# Designing a nanobody against a Weeksellaceae methyltransferase

The target is a SAM-dependent methyltransferase from Weeksellaceae, or possibly one domain of it.

Target sequence: MKTGNIEKMSGHWLLAKAGKKVLRPGGKFLTEKMLKQLDINECDTVTEFAPGLGFTAGEILKYNPGSYTGIDADENAVAFLKRKFAETKALFRNGHAAQTGLESESQTKVLGEAMLTIHADHRKAEIIKEAHRVLKTDGLYGIHELALMPEKLDDKVKAHIQRELAEVIKVNARPLTPEEWKQTLEKEGFTILKMETAAMHLLEPKRMIGDEGLLGFLKIAKNMVLQPDTRKRIIRMRNIFRKYERNLCAVIIISRKD

Starting nanobody, numbered sequentially rather than by an antibody scheme: QVQLQESGGGLVQPGSSLRLSCAASGFTFDEYVMHWVRQAPGKGPEWVSSISTKGRYTNYATSVKGRFSISRDNPSKTLYLQMNSLRPEDSAVYYCAARPPGKPRITGLPFDYRGQGTQVTVSS

Backbone model:
């Protein structure tokens, strides 16, 4: 049968099952900051890679873009998103960010959150190249990703962090340092306009209250009490984020296609 | 002090053309997305068109697409709306509007800055 097994569930679906709506490393604050810097408006044709539960899709629509398309490789995410946004002009389709099927130079804004991190480095490059292809001249590409620190981190330490992250979140995790994120974008033809970092406190109570509101936090706490297997997994994830607090941060980068 | 002054409205026959202008002052015009909004008597405001800061991207309401053309001249800080093939249902007060960069549209309206408007009347 299909696995609804808590032990095998990916970290983002696990958090969603517990009631969490903001799933990105820098939280609601960093997402909102990225969207402000993208300056989405009625002139924009927007594509979001891996919208997940659609928190950011909802925020994007508040800017009243000319059009919005969300592309997610997860069939379950796409089905959920179509229902959640059924009364809006947002379009969602199942697909991969590296091969969107969109026409070249058809988009004015592209963004993705916490989706490059789960890919091997060559696949990150393919996705960034696809973002560059679909963007018009002067179009913007925004990313919000998990990042490593300090900039000079020993390769053995990087590999260890990657293994422990993958074990607790049940998907690969290959974060880069902020400078490495910049260089990866620049290599594919983007000019960096802005970069900001924030602490990786995704699963800390104070941050969860800020992201979900007090009532949302209480709902999550209730679900953790009532769902022991979910609670155990979430606590393991939080412990790894705490263990590597000095080695992990969140980054947003706004870049432009020249 | 931000000021937006619309002009170019008037009374015309169906099928006619009009060109609206909006003179802007008191802000950095080339950093703002500019908009045209119209409001007919007894109706809510209706978004008509928008143009990006450098004029490279434009968008239109379905009701005017193909008939109206938005443009801007950043050196003269002027926004334009060319209205062709006018219809009686285009009759309204037309406003130009500016939205500060990076602000979401929290309500269904408008823009932090708008002018007093110019009346367009298309006789039936």
């Amino acid at each position: 049968m299909k696995t609804g097994n808590i032990e095998k569930m990916s970290g983002h679906w696990l958090l969603a099952k517990a009631g969490k709506k903001v799933l990105r490393p820098g939280g609601k604050f960093l997402t909102e900051k990225m969207l402000k810097q993208l300056d989405i408006n009625e002139c924009d044709t927007v594509t979001e890679f891996a919208p997940g539960l659609g928190f950011t899709a909802g925020e994007i629509l508040k800017y009243n873009p000319g059009s919005y398309t969300g592309i997610d490789a997860d069939e379950n995410a796409v089905a959920f998103l179509k229902r959640k946004f059924a009364e809006t002009k947002a379009l969602f389709r199942n697909g991969h960010a590296a091969q969107t099927g969109l026409e070249s130079e058809s988009q004015t804004k592209v963004l993705g959150e916490a989706m490059l991190t789960i890919h091997a480095d060559h696949r990150k490059a393919e996705i960034i190249k696809e973002a560059h292809r679909v963007l018009k001249t002067d179009g913007l590409y925004g990313i919000h990703e998990l990042a490593l620190m300090p900039e000079k981190l020993d390769d053995k330490v990087k590999a260890h962090i990657q293994r422990e992250l993958a074990e607790v979140i049940k998907v690969n995790a290959r974060p880069l340092t902020p400078e490495e994120w910049k260089q990866t974008l620049e290599k594919e033809g983007f000019t960096i306009l802005k970069m900001e970092t924030a602490a990786m406190h995704l699963l800390e109570p104070k941050r969860m209250i800020g992201d979900e509101g007090l009532l949302g936090f209480l709902k999550i706490a209730k679900n953790m009490v009532l769902q022991p297997d979910t609670r155990k997994r979430i606590i393991r994830m939080r412990n790894i984020f705490r263990k590597y607090e000095r080695n992990l941060c969140a980054v947003i980068i706004i870049s432009r296609k020249d | 002090q931000v000021q937006l002054q619309e002009s170019g409205g008037g009374l015309v026959q169906p099928g006619s053309s009009l060109r609206l202008s909006c003179a802007a002052s008191g802000f950095t015009f080339d950093e703002y997305v500019m908009h045209w909004v119209r409001q007919a008597p007894g109706k809510g405001p209706e978004w008509v068109s928008s143009i990006s800061t450098k004029g490279r991207y434009t968008n239109y309401a379905t009701s005017v697409k193909g008939r109206f053309s938005i443009s801007r001249d950043n050196p003269s800080k002027t926004l334009y709306l060319q209205m062709n093939s006018l219809r009686p249902e285009d009759s309204a007060v037309y406003y130009c509007a500016a939205r500060p960069p990076g602000k979401p549209r929290i309500t269904g309206l408008p823009f932090d800055y708008r002018g007093q408007g110019t009346q367009v009347t298309v006789s039936s």

All structures and binding effects here are computer predictions, not measurements.

## The CDR3 loop

The first mutant changes binder Arg105 to Thr. The arginine forms a salt bridge with target Glu42, rests against Asn64 and shares a backbone hydrogen bond with Lys62. Would you say this pushes predicted affinity up or down?

Result: Neither direction, it seems. Thr105 loses the salt bridge but keeps the backbone bond and adds a side-chain hydrogen bond to the backbone of target Lys62, which may compensate. The starting nanobody remains the parent, the best design so far on which each mutant is built.

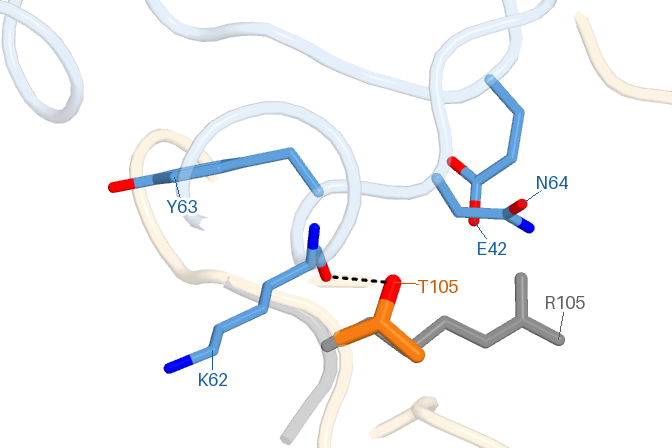
Arg105 to Thr, with the old side chain gray, the new one orange, and target Glu42, Lys62, Tyr63 and Asn64 blue. Throughout, dashed lines are the polar contacts of just the one model drawn; the text goes by what most predictions agree on, which may be fewer bonds.

Binder Arg99 also forms a salt bridge with target Glu42. What is your best estimate: does Arg99 to Glu strengthen, weaken or preserve binding?

Result: Weakens it greatly, by this prediction. The mutant cannot be placed reliably on the target, plausibly because an attraction has become a repulsion between negative charges.

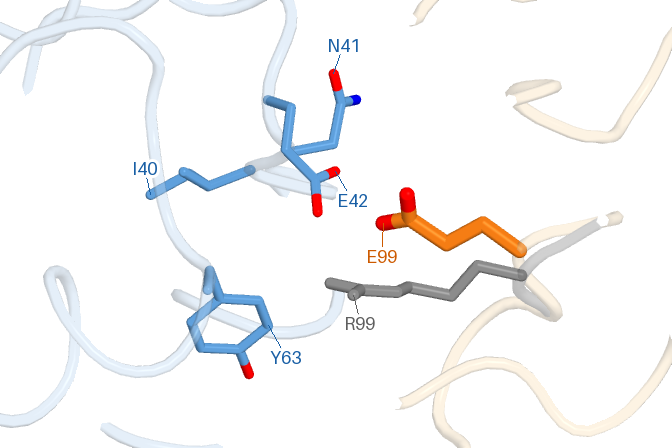
Arg99 to Glu, overlaid on the parent's pose, with target Ile40, Asn41, Glu42 and Tyr63.

Binder Arg105 to Ile puts a hydrophobic side chain where arginine meets target Glu42, Lys62 and Asn64. Is it expected to enhance or reduce affinity?

Result: Expected to do neither. Ile105 keeps the backbone bond to target Lys62 and the contact with Asn64, suggesting that this position's salt bridge is dispensable. The parent stays.

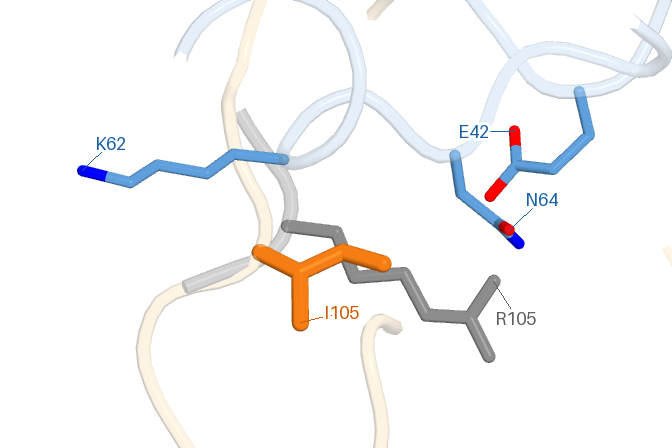
Arg105 to Ile, with target Glu42, Lys62 and Asn64.

Binder Arg105 to Asn offers those same target residues a short, neutral amide. Is there any predicted binding penalty?

Result: None; it's a predicted bonus, and this mutant becomes the parent. Asn105 hydrogen-bonds to target Glu42 and retains the Lys62 and Asn64 contacts, while binder Lys54 gains a salt bridge with target Asp138. Since Thr and Ile bring no gain, the benefit probably involves the amide, beyond simply removing arginine.

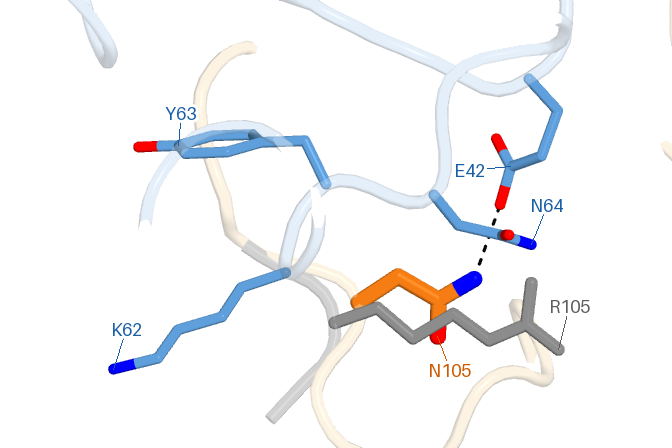
Arg105 to Asn, with target Glu42, Lys62, Tyr63 and Asn64.

Binder Arg99 to Lys keeps the positive charge that pairs with target Glu42. Does it make the modelled association less stable?

Result: Yes, much less stable in the model, and no dependable binding arrangement emerges. Charge alone seems insufficient: arginine's flat guanidinium group reaches farther than lysine's amine and offers broader hydrogen bonding.

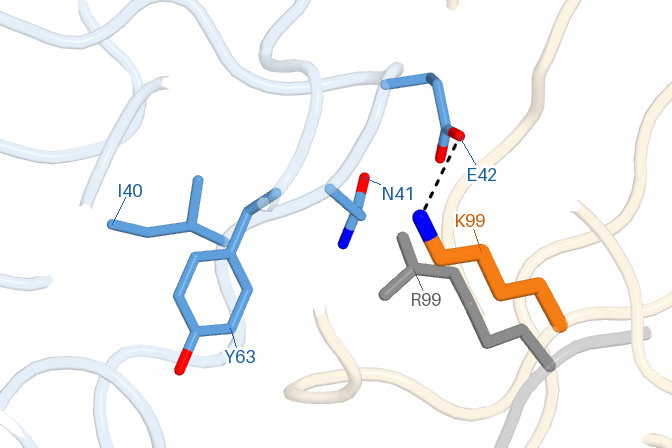
Arg99 to Lys, with target Ile40, Asn41, Glu42 and Tyr63.

Binder Pro104 nestles against target Lys62 and Tyr63. In your opinion, does Pro104 to Tyr move predicted affinity up or down?

Result: Predicted affinity goes far down. The complex is too uncertain to read contacts from, but tyrosine may be too bulky, or the loop may need proline's rigidity.

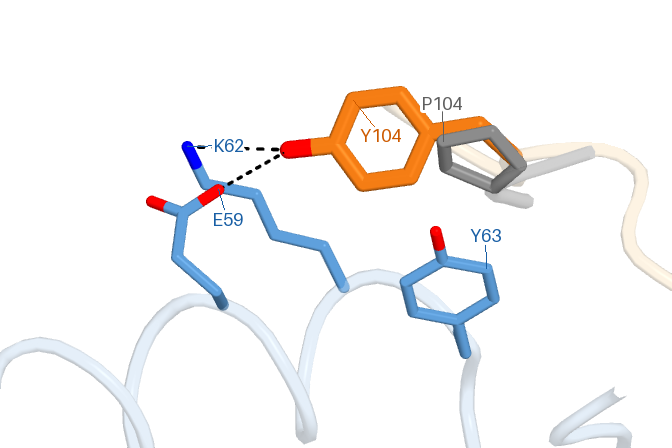
Pro104 to Tyr, with target Glu59, Lys62 and Tyr63.

## Around target Asp39 and Glu42

In CDR1, binder His35 only grazes target Glu42. Would you estimate that His35 to Lys strengthens, weakens or preserves binding?

Result: Strengthens it greatly, by this prediction. Lys35 forms a salt bridge with target Glu42, likely because it is longer and more reliably charged than histidine. Binder Trp47 regains contact with that glutamate, and binder Arg99 adds a hydrogen bond to target Ile40's backbone and contact with Asn41. The parent now carries both Lys35 and Asn105.

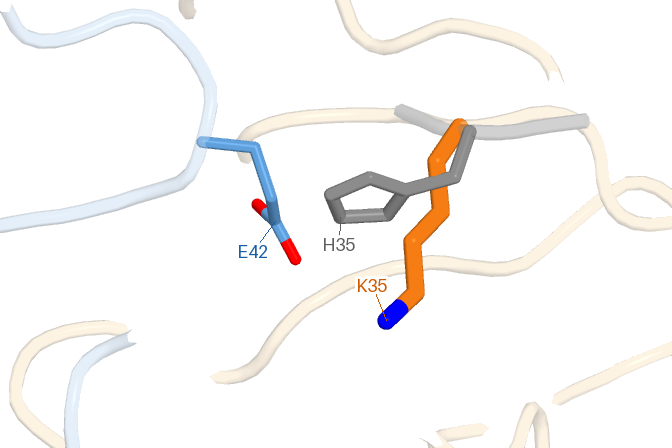
His35 to Lys, with target Glu42.

In this parent, binder Arg99 pairs with target Glu42, lies against Asn41 and hydrogen-bonds to the backbones of Ile40 and Tyr63. Is Arg99 to Lys expected to enhance or reduce affinity in this setting?

Result: Expected to reduce it, though less severely than before. Lys99 still touches target Asn41, but pairs with Asp39 in place of Glu42 and loses the backbone bonds. A new hydrogen bond from binder Ser50 to target Glu42 apparently cannot make up the difference.

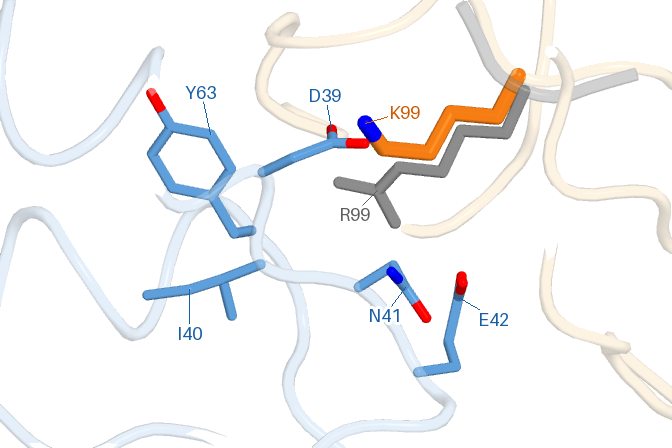
Arg99 to Lys, with target Asp39, Ile40, Asn41, Glu42 and Tyr63.

Binder Gly102 hydrogen-bonds through its backbone to target Asp39. Any computed binding penalty from Gly102 to Leu?

Result: Yes, a large computed penalty, with no trustworthy placement of the nanobody. Glycine fits tight spaces and permits unusual backbone angles, and leucine may fail on either count.

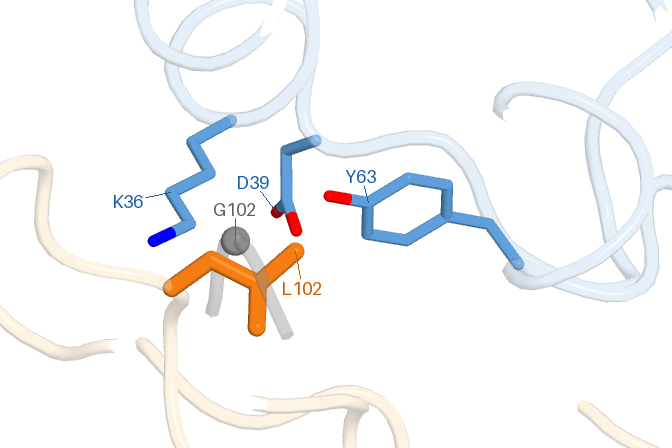
Gly102 to Leu, with target Lys36, Asp39 and Tyr63.

## The CDR2 loop

Binder Tyr57 lies against target Thr108 and Lys136 and hydrogen-bonds to the backbone of Thr137. Does Tyr57 to Glu destabilize the modelled association?

Result: No, predicted stability is about the same. Glu57 still touches target Thr108 and Lys136, and trades the hydrogen bond for a salt bridge with Lys136. The exchange looks roughly even, and the change is not kept.

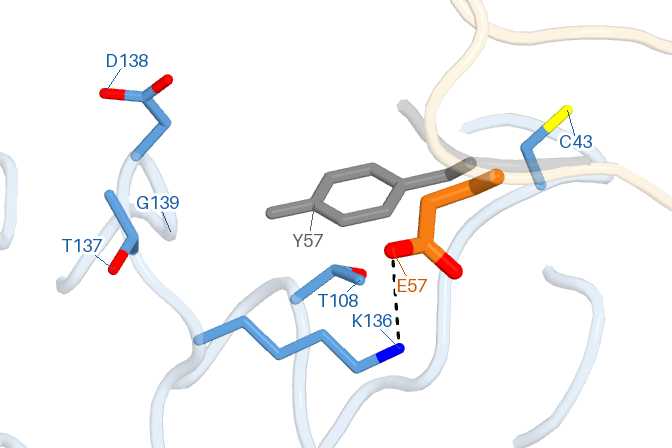
Tyr57 to Glu, with target residues including Thr108, Lys136 and Thr137.

Binder Ser52 makes only glancing contact with target Cys43. Which way do you think Ser52 to Ile pushes predicted affinity?

Result: Down, in the prediction. Binder Ile52 and Asn59 now press against target Cys43, and binder Ser50 engages target Glu42. However, binder Lys54 loses its salt bridge with target Asp138, and binder Tyr57 loses target Thr108 and Thr137. The added bulk may shift CDR2, improving local packing at its neighbours' expense.

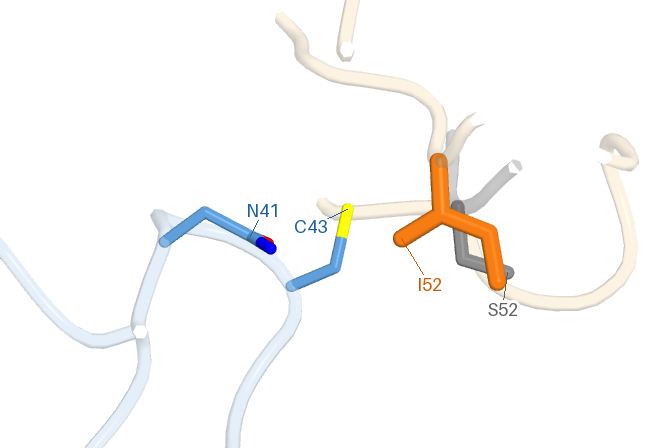
Ser52 to Ile, with target Asn41 and Cys43.

## Where CDR3 meets target Glu42 and Lys62

Binder Arg99 to Tyr puts an aromatic ring where arginine engages target Ile40, Asn41, Glu42 and Tyr63. What is your estimate: stronger, weaker or preserved binding?

Result: Far weaker, by this prediction. Tyr99 merely brushes target Glu42, suggesting that a neutral ring cannot reproduce arginine's polar network.

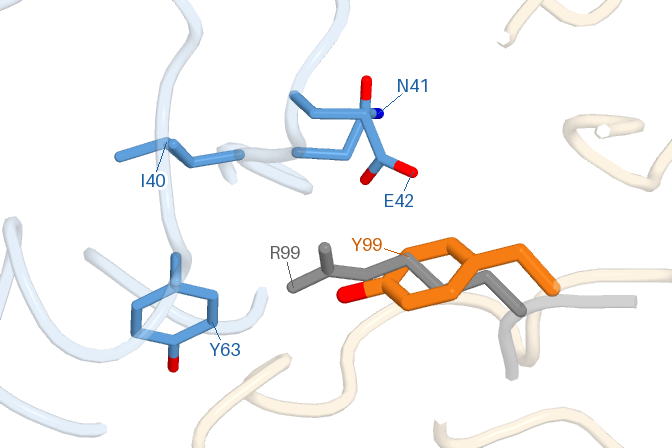
Arg99 to Tyr, with target Ile40, Asn41, Glu42 and Tyr63.

Binder Arg99 to Trp brings a larger ring, with a hydrogen-bond donor, to those same target residues. Should we expect enhanced or reduced affinity?

Result: Expected to be sharply reduced. No convincing complex appears, perhaps because the rigid, uncharged indole suits neither the space nor the nearby acid.

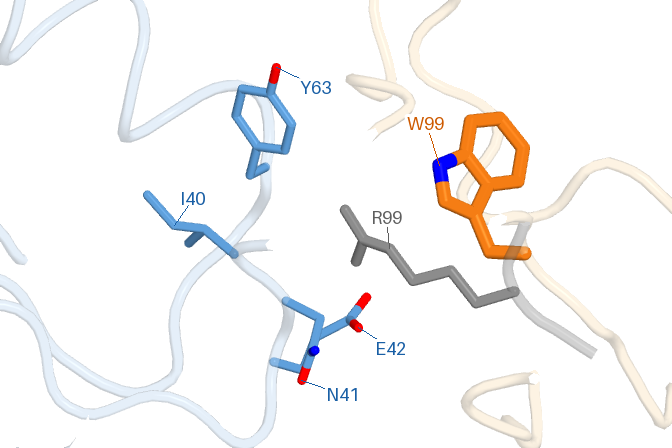
Arg99 to Trp, with target Ile40, Asn41, Glu42 and Tyr63.

Binder Arg99 to Ala trims the side chain that meets target Glu42 and the nearby backbone to a methyl group. Does that carry a predicted binding penalty?

Result: Yes, a heavy one is predicted. Ala99 has no lasting contact with the target. Binder Ser50 picks up target Glu42 and binder Arg56 settles against target Asp138, but these seem poor substitutes. Excess bulk therefore cannot be the only problem at position 99.

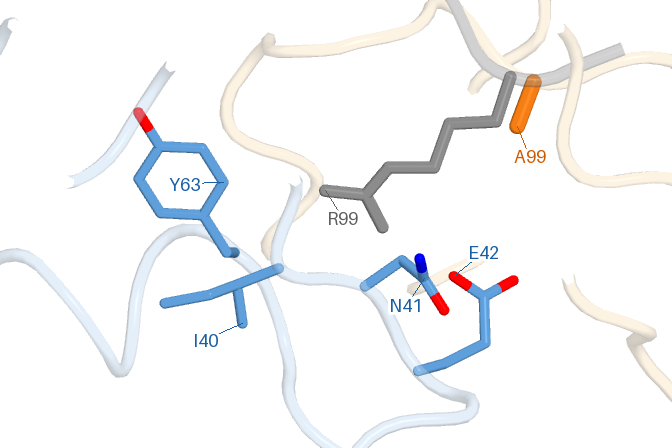
Arg99 to Ala, with target Ile40, Asn41, Glu42 and Tyr63.

Binder Arg99 to Asn replaces the same partner of target Glu42 with a short amide. Does the modelled association become less stable?

Result: Yes, less stable in the model, though the drop is milder than with alanine. Asn99 hydrogen-bonds to target Glu42, which may soften the loss. Binder Ser50 and Arg56 make the same gains as in the alanine mutant, but binder Lys35 loses its salt bridge.

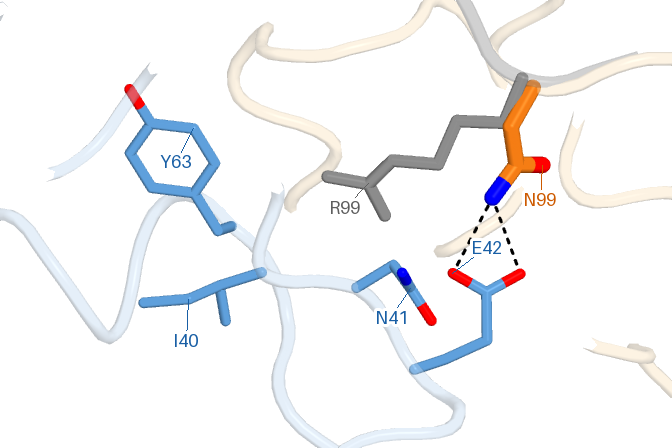
Arg99 to Asn, with target Ile40, Asn41, Glu42 and Tyr63.

Binder Ile106 leans on target Lys62 and shares a backbone hydrogen bond with it. Would you guess that Ile106 to Val sends predicted affinity up or down?

Result: Neither, it seems. Val106 keeps both interactions, so isoleucine's extra carbon probably contributes little. The parent retains Ile106.

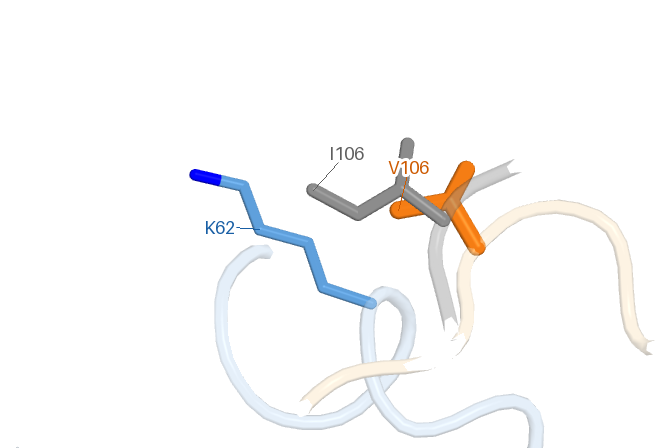
Ile106 to Val, with target Lys62.

## The whole interface

The best design combines His35 to Lys with Arg105 to Asn. It is predicted to bind far better than the starting nanobody, with moderate confidence in the modelled interface.

Final sequence: QVQLQESGGGLVQPGSSLRLSCAASGFTFDEYVMKWVRQAPGKGPEWVSSISTKGRYTNYATSVKGRFSISRDNPSKTLYLQMNSLRPEDSAVYYCAARPPGKPNITGLPFDYRGQGTQVTVSS

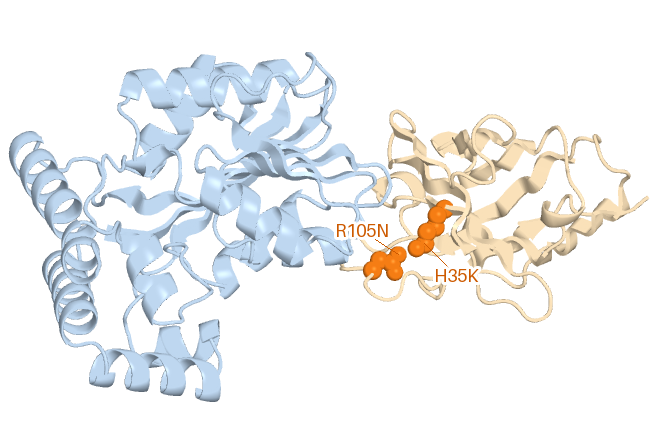
The final complex, with the target pale blue, the binder pale orange, and the changed side chains Lys35 and Asn105 as orange spheres.

The predictions favor positive charge around target Glu42, supplied by lysine at binder position 35 and arginine at 99. That arginine also bonds to the target backbone, and no replacement tried matches it, even lysine. At binder position 105 they favor asparagine, although its hydrogen bond to target Glu42 is absent from the final model, so the contacts do not fully explain the preference.

Elsewhere in the binder's CDR3, they favor keeping Gly102 and Pro104, while either Ile or Val serves at 106, bonded backbone to backbone with target Lys62. In CDR2, binder Lys54 and Arg56 pair with target Asp138, though neither is tested directly, and position 57 accepts Tyr or Glu beside target Lys136. The changes to avoid, by these predictions, are replacing Arg99 and adding bulk at binder positions 52, 102 or 104.